Interviewer: The starting design is a 76-residue minibinder against a glyoxalase from Pseudomonadota.

The target sequence is: MSSTLIPCLRYQDTQAAIDWLCHCFGFQQKLIVPGRNGKIMHAELTLGGGMVMLGTHADDILGQVIASPDQLGGRQSQTTWITVADADDTYARVVDKGAAIVQEIDDAPFGGRVFACRDLEGHVWHVGTYDPWASGPA

The binder starts as: LREIIKRLIKIGGDAFTEVFRGYNFVVVKFKAIPGKEEALIRKLEDEIEDEDNADVYYNPDTGNIVVVFELTPEQQ

The predicted pose of the binder on its target:
Amino acid sequence: MSSTLIPCLRYQDTQAAIDWLCHCFGFQQKLIVPGRNGKIMHAELTLGGGMVMLGTHADDILGQVIASPDQLGGRQSQTTWITVADADDTYARVVDKGAAIVQEIDDAPFGGRVFACRDLEGHVWHVGTYDPWASGPA
Amino acid sequence: LREIIKRLIKIGGDAFTEVFRGYNFVVVKFKAIPGKEEALIRKLEDEIEDEDNADVYYNPDTGNIVVVFELTPEQQ
Repeated sequence: MSSTLIPCLRYQDTQAAIDWLCHCFGFQQKLIVPGRNGKIMHAELTLGGGMVMLGTHADDILGQVIASPDQLGGRQSQTTWITVADADDTYARVVDKGAAIVQEIDDAPFGGRVFACRDLEGHVWHVGTYDPWASGPA
Repeated sequence: LREIIKRLIKIGGDAFTEVFRGYNFVVVKFKAIPGKEEALIRKLEDEIEDEDNADVYYNPDTGNIVVVFELTPEQQ
């Protein structure tokens, strides 16, 4: 299974973001494009059939039209949903890493368990056990 | 920049796999043939010797060799 929609996020410290996302959410590294002085020019992380692309903040054409969470006072216009097998286990891992919890873990009205948090640089993620792809037609 | 990428692709031959461009970088990717990694790396390094914005990287866990150009503003 492959995704045709791929979130693209930029980080100040992209290596730390890779490590954090892999540890907390179980992403796997598919591609790392390194640069000088330990810089990460581009990364692709997979989770099941899904992928996110990471880059490092730079003063380029894209950098002129997007902003980090810090530049927006912690606000974002979108979040990323990830489906996990055990949201309580993921919740414990992000709390252990000191992540800011946006929505405490609880039973979801749409079934399963759900929470939301900020990653190490403030991007907002929803994490839950609800898998819209596993649900059959109504 | 186009001409050096073409020469890198030719140097790689069957080892060449892909070219990928972001906003501020270009990567030319190769899958090394086991036992021939150092020879390919040396050829690639020789080719980019005069490029002050390019480097060769090798990941022995995957066998991937990449030439990465960190693009100048003019190249972007």

How does it sit?

Designer: Every structure and outcome here is computed, and none has been checked by experiment. The binder lays its sheet against the target's strands. Binder Phe25, Val27 and Val68 gather around target Val33, with Phe25 also reaching target Met41 and His42. Binder Phe20 meets that histidine too.

Binder Tyr57 lies over target Pro34 and Gly35, while binder Asp52, Asp55 and Glu70 engage target Arg36. In a binder loop, Tyr23 touches target Leu62 and Asn24 hydrogen-bonds to target Asp60.

Interviewer: Take each binder mutant against the incumbent, the best design so far. What does Phe25Thr do?

Designer: It is predicted to bind worse. The ring on strand 2 covers target Val33, Met41 and His42, and with threonine no reliable pose emerges. A small polar side chain probably cannot cover that largely nonpolar patch.

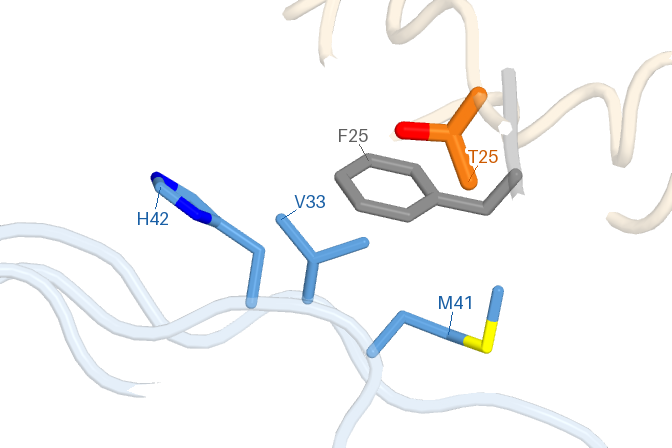
Phe25Thr beside target Val33, Met41 and His42, with the old side chain gray, the new one orange and target residues blue. These views use one predicted model apiece and draw its polar contacts as dashes; the discussion ignores those that don't recur across predictions.

Interviewer: And Tyr57Gly?

Designer: That comes out behind in the prediction. On strand 3, tyrosine rests on target Pro34 and Gly35 and hydrogen-bonds to the backbone of Gly35 and Arg36. Glycine has no side chain to offer, and the binder's placement becomes uncertain.

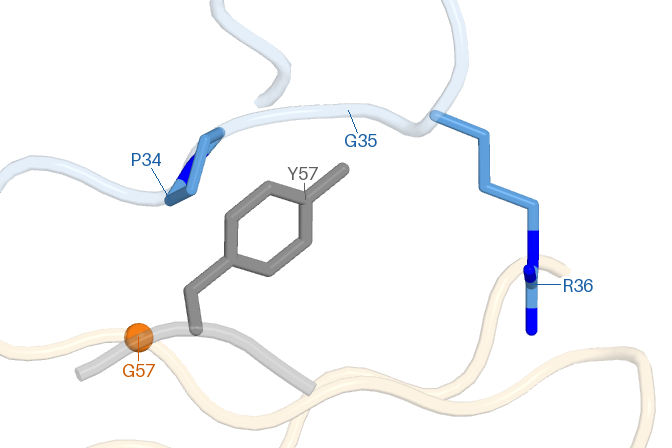
Tyr57Gly with target Pro34, Gly35 and Arg36.

Interviewer: What about Asp55Tyr?

Designer: It is expected to hurt. This strand 3 aspartate lies against target Arg36 and forms a salt bridge with it, whereas the mutant has no dependable pose. Either lost charge or added bulk could be responsible.

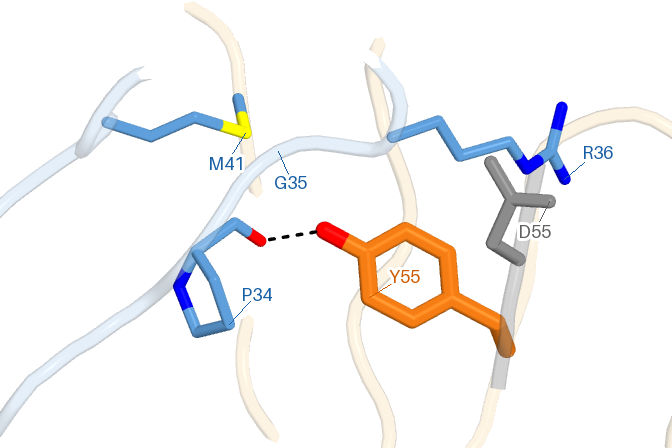
Asp55Tyr near target Pro34, Gly35, Arg36 and Met41.

Interviewer: Suppose we pair Asn24Ile + Tyr57Phe.

Designer: The pair is a predicted loss, with no settled pose. Isoleucine cannot reproduce asparagine's hydrogen bond to target Asp60, and phenylalanine lacks the hydroxyl that presumably bonds to the target backbone. Neither swap can be blamed separately.

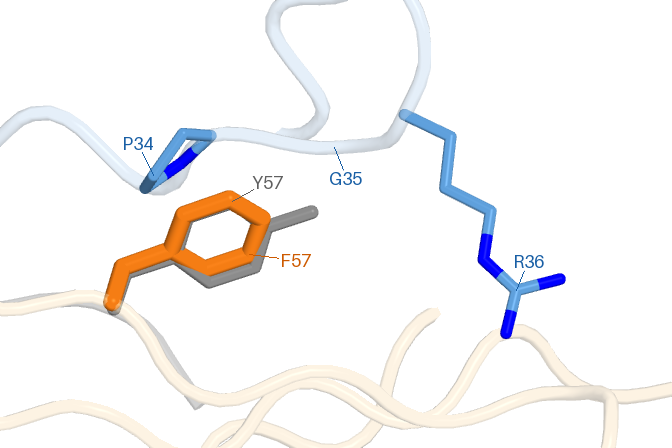
Tyr57Phe, overlaid on the earlier pose, with target Pro34, Gly35 and Arg36.

Interviewer: How does Tyr57Val fare?

Designer: It is predicted to be deleterious, so the start remains the incumbent. The mutant cannot be placed with confidence. Valine suits a strand, but probably lacks the reach to cover target Pro34 and Gly35, and its side chain cannot hydrogen-bond.

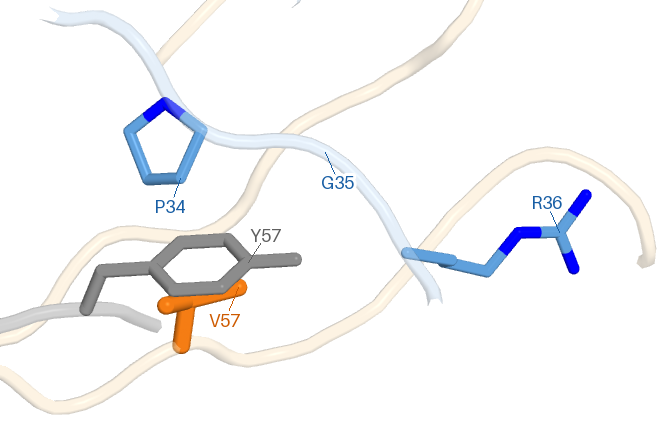
Tyr57Val beside target Pro34, Gly35 and Arg36.

Interviewer: What happens with Thr62Leu?

Designer: It comes out far ahead in the prediction and becomes the incumbent. Threonine in this binder loop makes no lasting contact, while leucine nestles against target Gln29, Leu31 and Ile32. Burying that mostly hydrophobic stretch likely gives the binder another anchor.

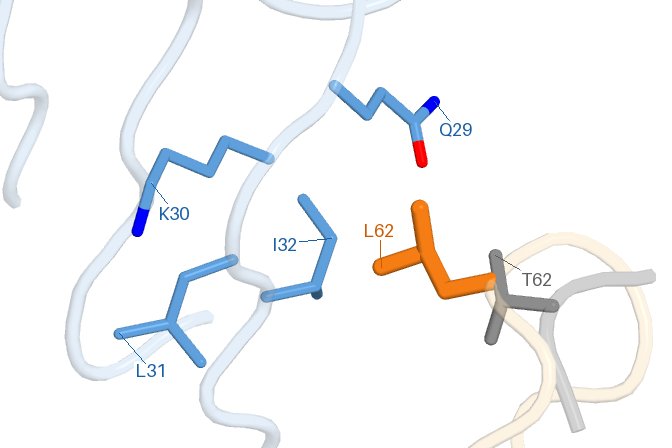
Thr62Leu, with the old binder overlaid on the new pose, near target Gln29, Lys30, Leu31 and Ile32.

Interviewer: From there, Phe20Asn + Asp55Tyr?

Designer: That is a large predicted loss. It removes the strand 1 ring lying on target Leu31 and His42, along with the charge paired with target Arg36, and no trustworthy pose remains. Asp55Tyr is already unfavorable alone, so the asparagine's share is unclear.

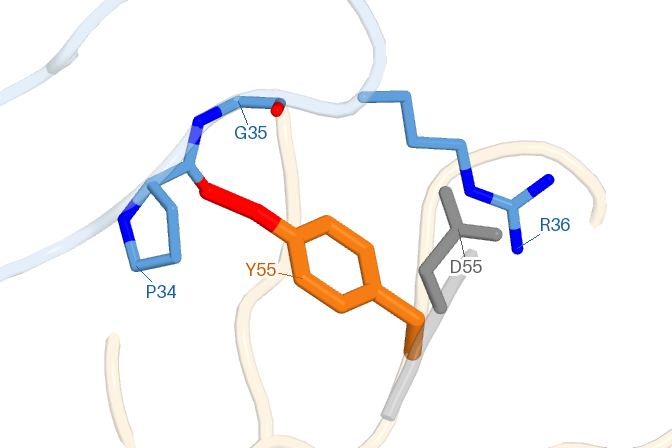
Asp55Tyr with target Pro34, Gly35 and Arg36.

Interviewer: And Asp55Gly?

Designer: It is predicted to be neutral, and the incumbent stays. The salt bridge to target Arg36 goes, and binder Phe20 leaves target His42. Meanwhile binder Asn59, Leu62 and Glu70 pick up target Gln29, Lys30 and Gly35, respectively. The bridge seems dispensable, which suggests tyrosine's trouble here is bulk.

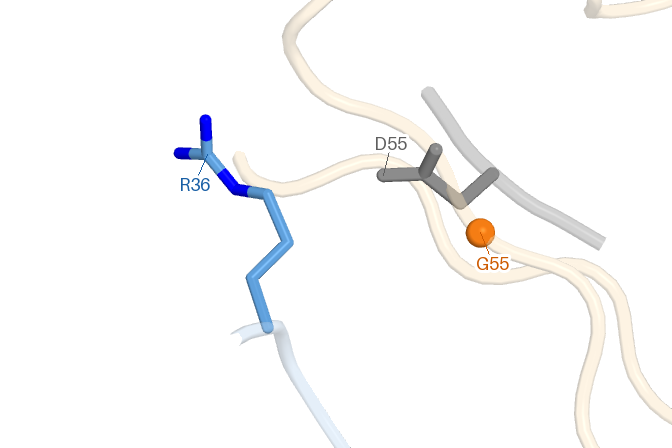
Asp55Gly beside target Arg36.

Interviewer: What about Phe20Ile + Val66Leu?

Designer: This mutant is predicted to bind better, and both swaps carry forward. Isoleucine keeps target Leu31 but gives up His42. On strand 4, valine only grazes target Pro34, while leucine brushes Ile32 and Val33 as well. The fit may be snugger, though neither swap can take the credit alone.

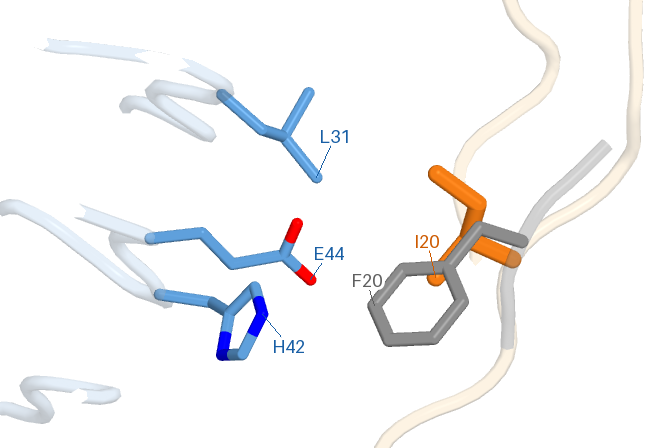
Phe20Ile with target Leu31, His42 and Glu44.

Interviewer: How does Tyr57Ala compare?

Designer: It falls behind in the prediction. Alanine still touches target Pro34, but loses Gly35 and the hydrogen bonds to the target backbone. The salt bridges from binder Asp55 to target Arg36 and binder Glu70 to target Lys39 also vanish, so tyrosine may position its neighbors.

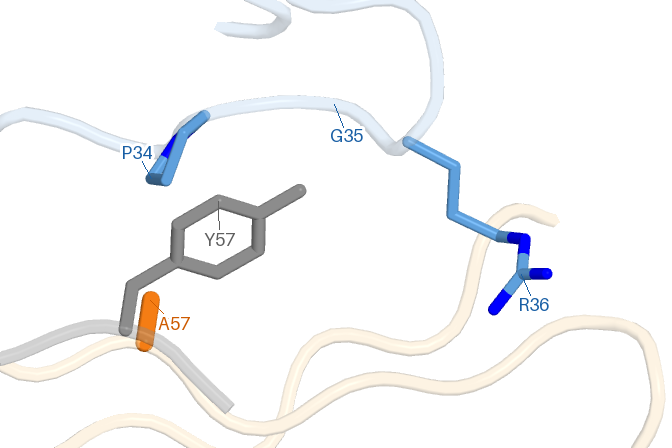
Tyr57Ala near target Pro34, Gly35 and Arg36.

Interviewer: And Tyr23Phe?

Designer: The prediction is essentially level, so tyrosine stays. In the incumbent it only skims target Leu62, and phenylalanine makes no consistent contact. There seems to be little to lose.

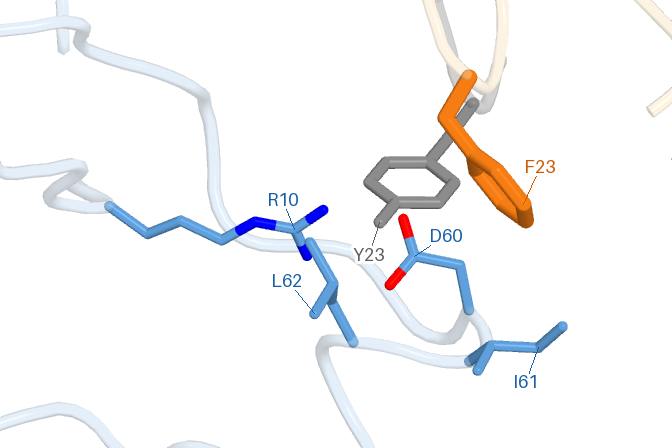
Tyr23Phe with target Arg10, Asp60, Ile61 and Leu62.

Interviewer: What does Asp55Glu do?

Designer: It is expected neither to help nor to hurt, and is not kept. The longer acid only brushes target Arg36, without the salt bridge, and binder Ala54's backbone hydrogen bond and Glu70's packing against that arginine disappear. Again the bridge looks optional.

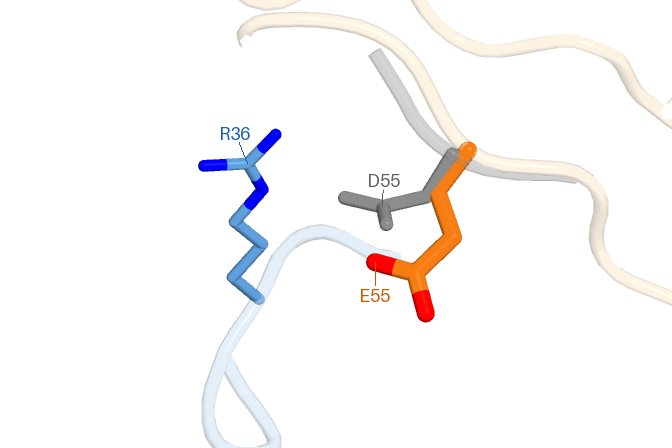
Asp55Glu beside target Arg36.

Interviewer: Suppose we take Ile20Phe + Leu62Thr.

Designer: Together they are expected to hurt. Phenylalanine trades target Leu31 for His42, and threonine lets go of target Gln29, Leu31 and Ile32, although binder Asn24 gains a hydrogen bond to target Asp60. Given the result for Thr62Leu alone, losing leucine is the likelier cause.

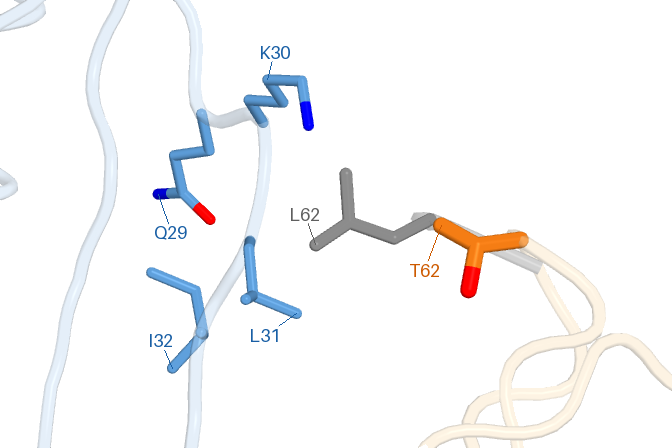
Leu62Thr with target Gln29, Lys30, Leu31 and Ile32.

Interviewer: What about Asn59Tyr?

Designer: It is predicted to bind far worse. The strand 3 asparagine hardly reaches target Ile32, whereas tyrosine presses on Ile32 and Pro34. But binder Leu62 loses target Leu31, and target Arg36 loses its hydrogen bond with binder Ala54 and its packing with binder Glu70. The ring may wedge the surfaces apart.

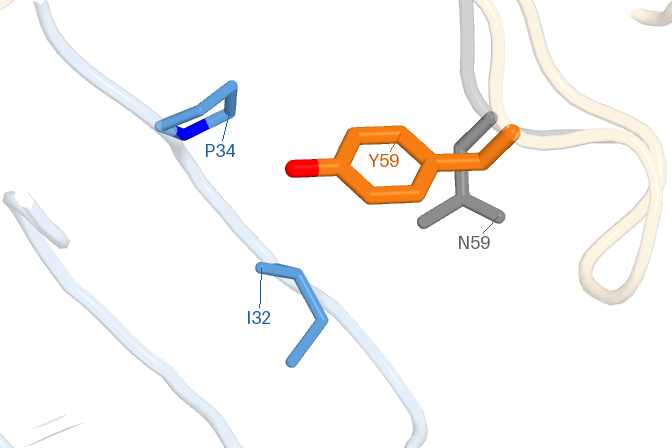
Asn59Tyr beside target Ile32 and Pro34.

Interviewer: And the charge reversal Asp61Lys?

Designer: That is a predicted tie, leaving the incumbent in place. The loop aspartate has no stable target partner, and lysine merely grazes target Gln29, so charge here appears to matter little.

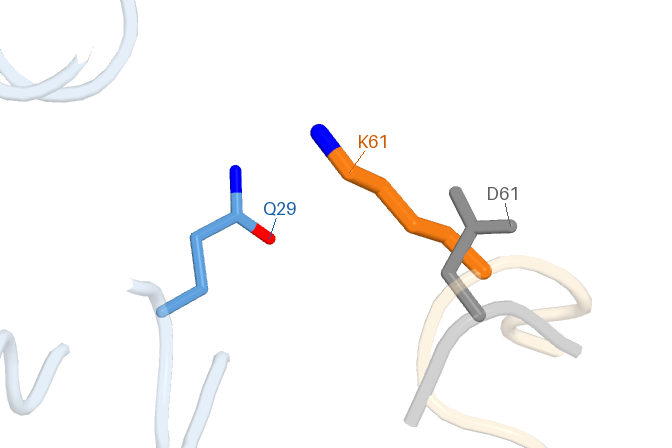
Asp61Lys near target Gln29.

Interviewer: How about Asp52Thr?

Designer: It is predicted to be neutral and is not carried forward. A backbone hydrogen bond links this loop aspartate to target Arg36, while threonine holds no regular contact. That link apparently contributes little.

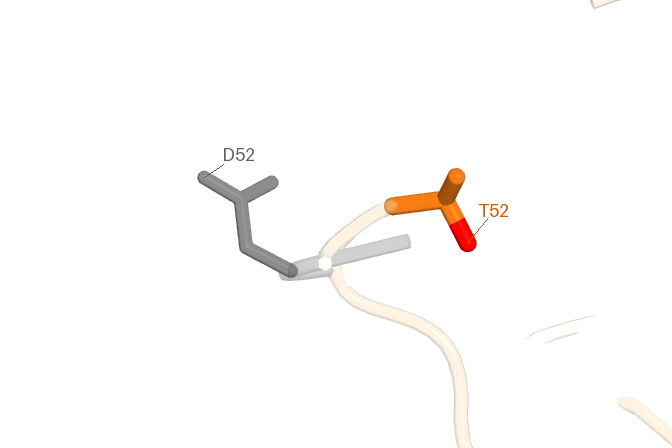
Asp52Thr, with the old binder overlaid on the new pose and no target residue close enough to draw.

Interviewer: What happens with Tyr57Ser + Leu66Pro?

Designer: The mutant comes out far behind in the prediction. Serine keeps only a faint touch on target Pro34, the new proline settles against that residue, and the binder shifts. Binder Ala54 and Asp55 lose their hold on target Arg36. Proline may distort strand 4, compounding the missing tyrosine, but their effects cannot be separated.

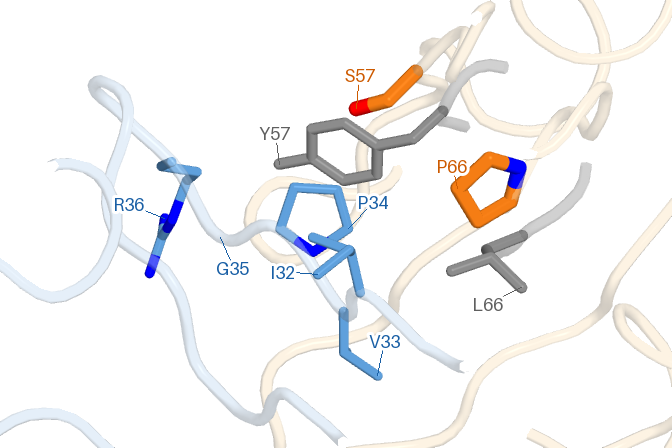
Tyr57Ser + Leu66Pro with target Ile32, Val33, Pro34, Gly35 and Arg36.

Interviewer: And Lys29Val?

Designer: It is a predicted gain and becomes the incumbent. Neither side chain keeps contact with the target. Elsewhere, binder Asn24 hydrogen-bonds to target Asp60 and binder Leu66 settles onto target Val33, while binder Ile20 leaves target Leu31. The contacts don't clearly explain the result, though valine favors sheets and may steady strand 2.

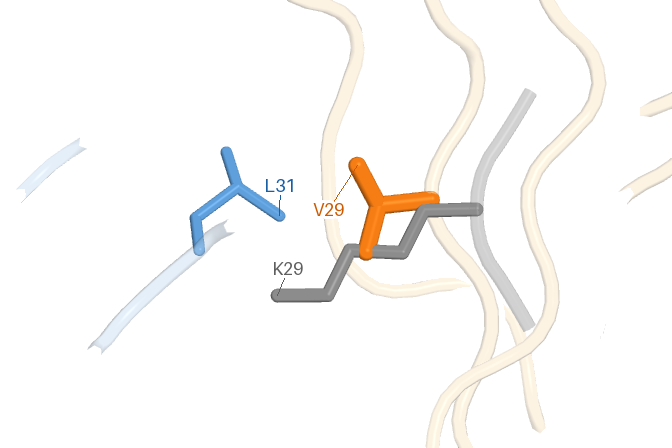
Lys29Val with target Leu31.

Interviewer: What about Val27Trp + Glu70Trp?

Designer: That is predicted to be strongly deleterious. Valine sits on target Val33. Glutamate lies against target Gly35, Arg36 and Met41, hydrogen-bonds to the Arg36 backbone and pairs with target Lys39. With the tryptophans there is no credible pose, perhaps through crowding, lost polar contacts or both.

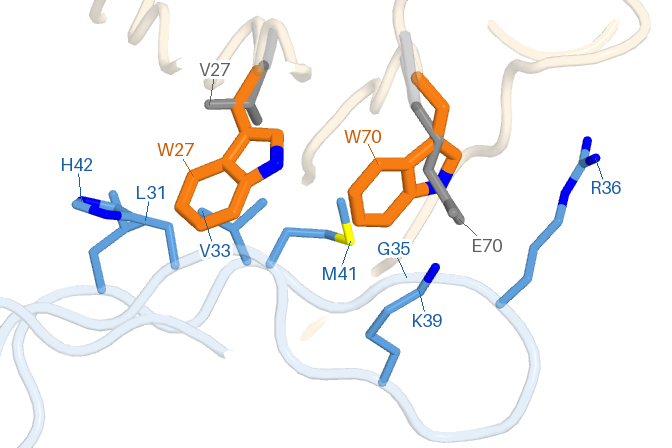
Val27Trp + Glu70Trp, overlaid on the earlier pose, with target Leu31, Val33, Gly35, Arg36, Lys39, Met41 and His42.

Interviewer: Which design stands highest overall?

Designer: The one carrying Phe20Ile + Lys29Val + Thr62Leu + Val66Leu. It has a confidently modelled interface and is predicted to bind far better than the start.

Its sequence is: LREIIKRLIKIGGDAFTEVIRGYNFVVVVFKAIPGKEEALIRKLEDEIEDEDNADVYYNPDLGNILVVFELTPEQQ

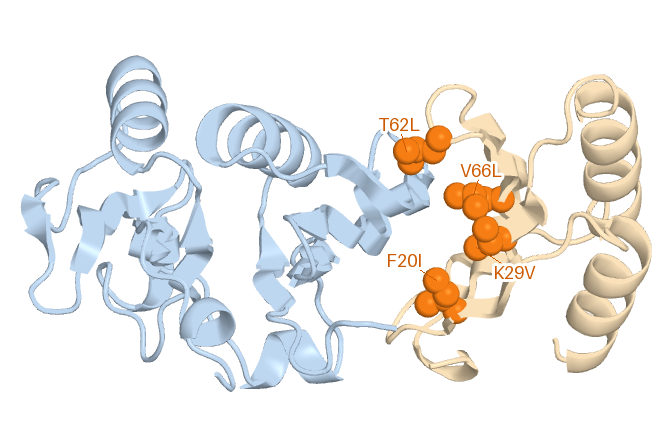
The whole final complex, with the target pale blue, the binder pale orange and side chains that differ from the start as orange spheres.

Interviewer: So what does this target want from a binder?

Designer: The predictions favor hydrophobic cover along the target strand around Leu31, Ile32 and Val33. Binder Leu62 has the clearest support, while binder Phe25, Val27, Leu66 and Val68 surround target Val33. They favor tyrosine at binder position 57, combining a ring over target Pro34 with hydrogen bonding to the target backbone. Binder Ile20 and Leu66 are favored as a pair, and Val29 seems to act indirectly. Binder Glu70 complements target Lys39, although no mutant isolates its role.

The predictions tolerate the swaps at binder positions 23, 52 and 61, and glycine or glutamate at 55. They argue against shrinking binder Phe25 or Tyr57 and against tyrosine at 55 or 59. On the weaker evidence of paired swaps, they also discourage proline at 66 and tryptophans at 27 and 70.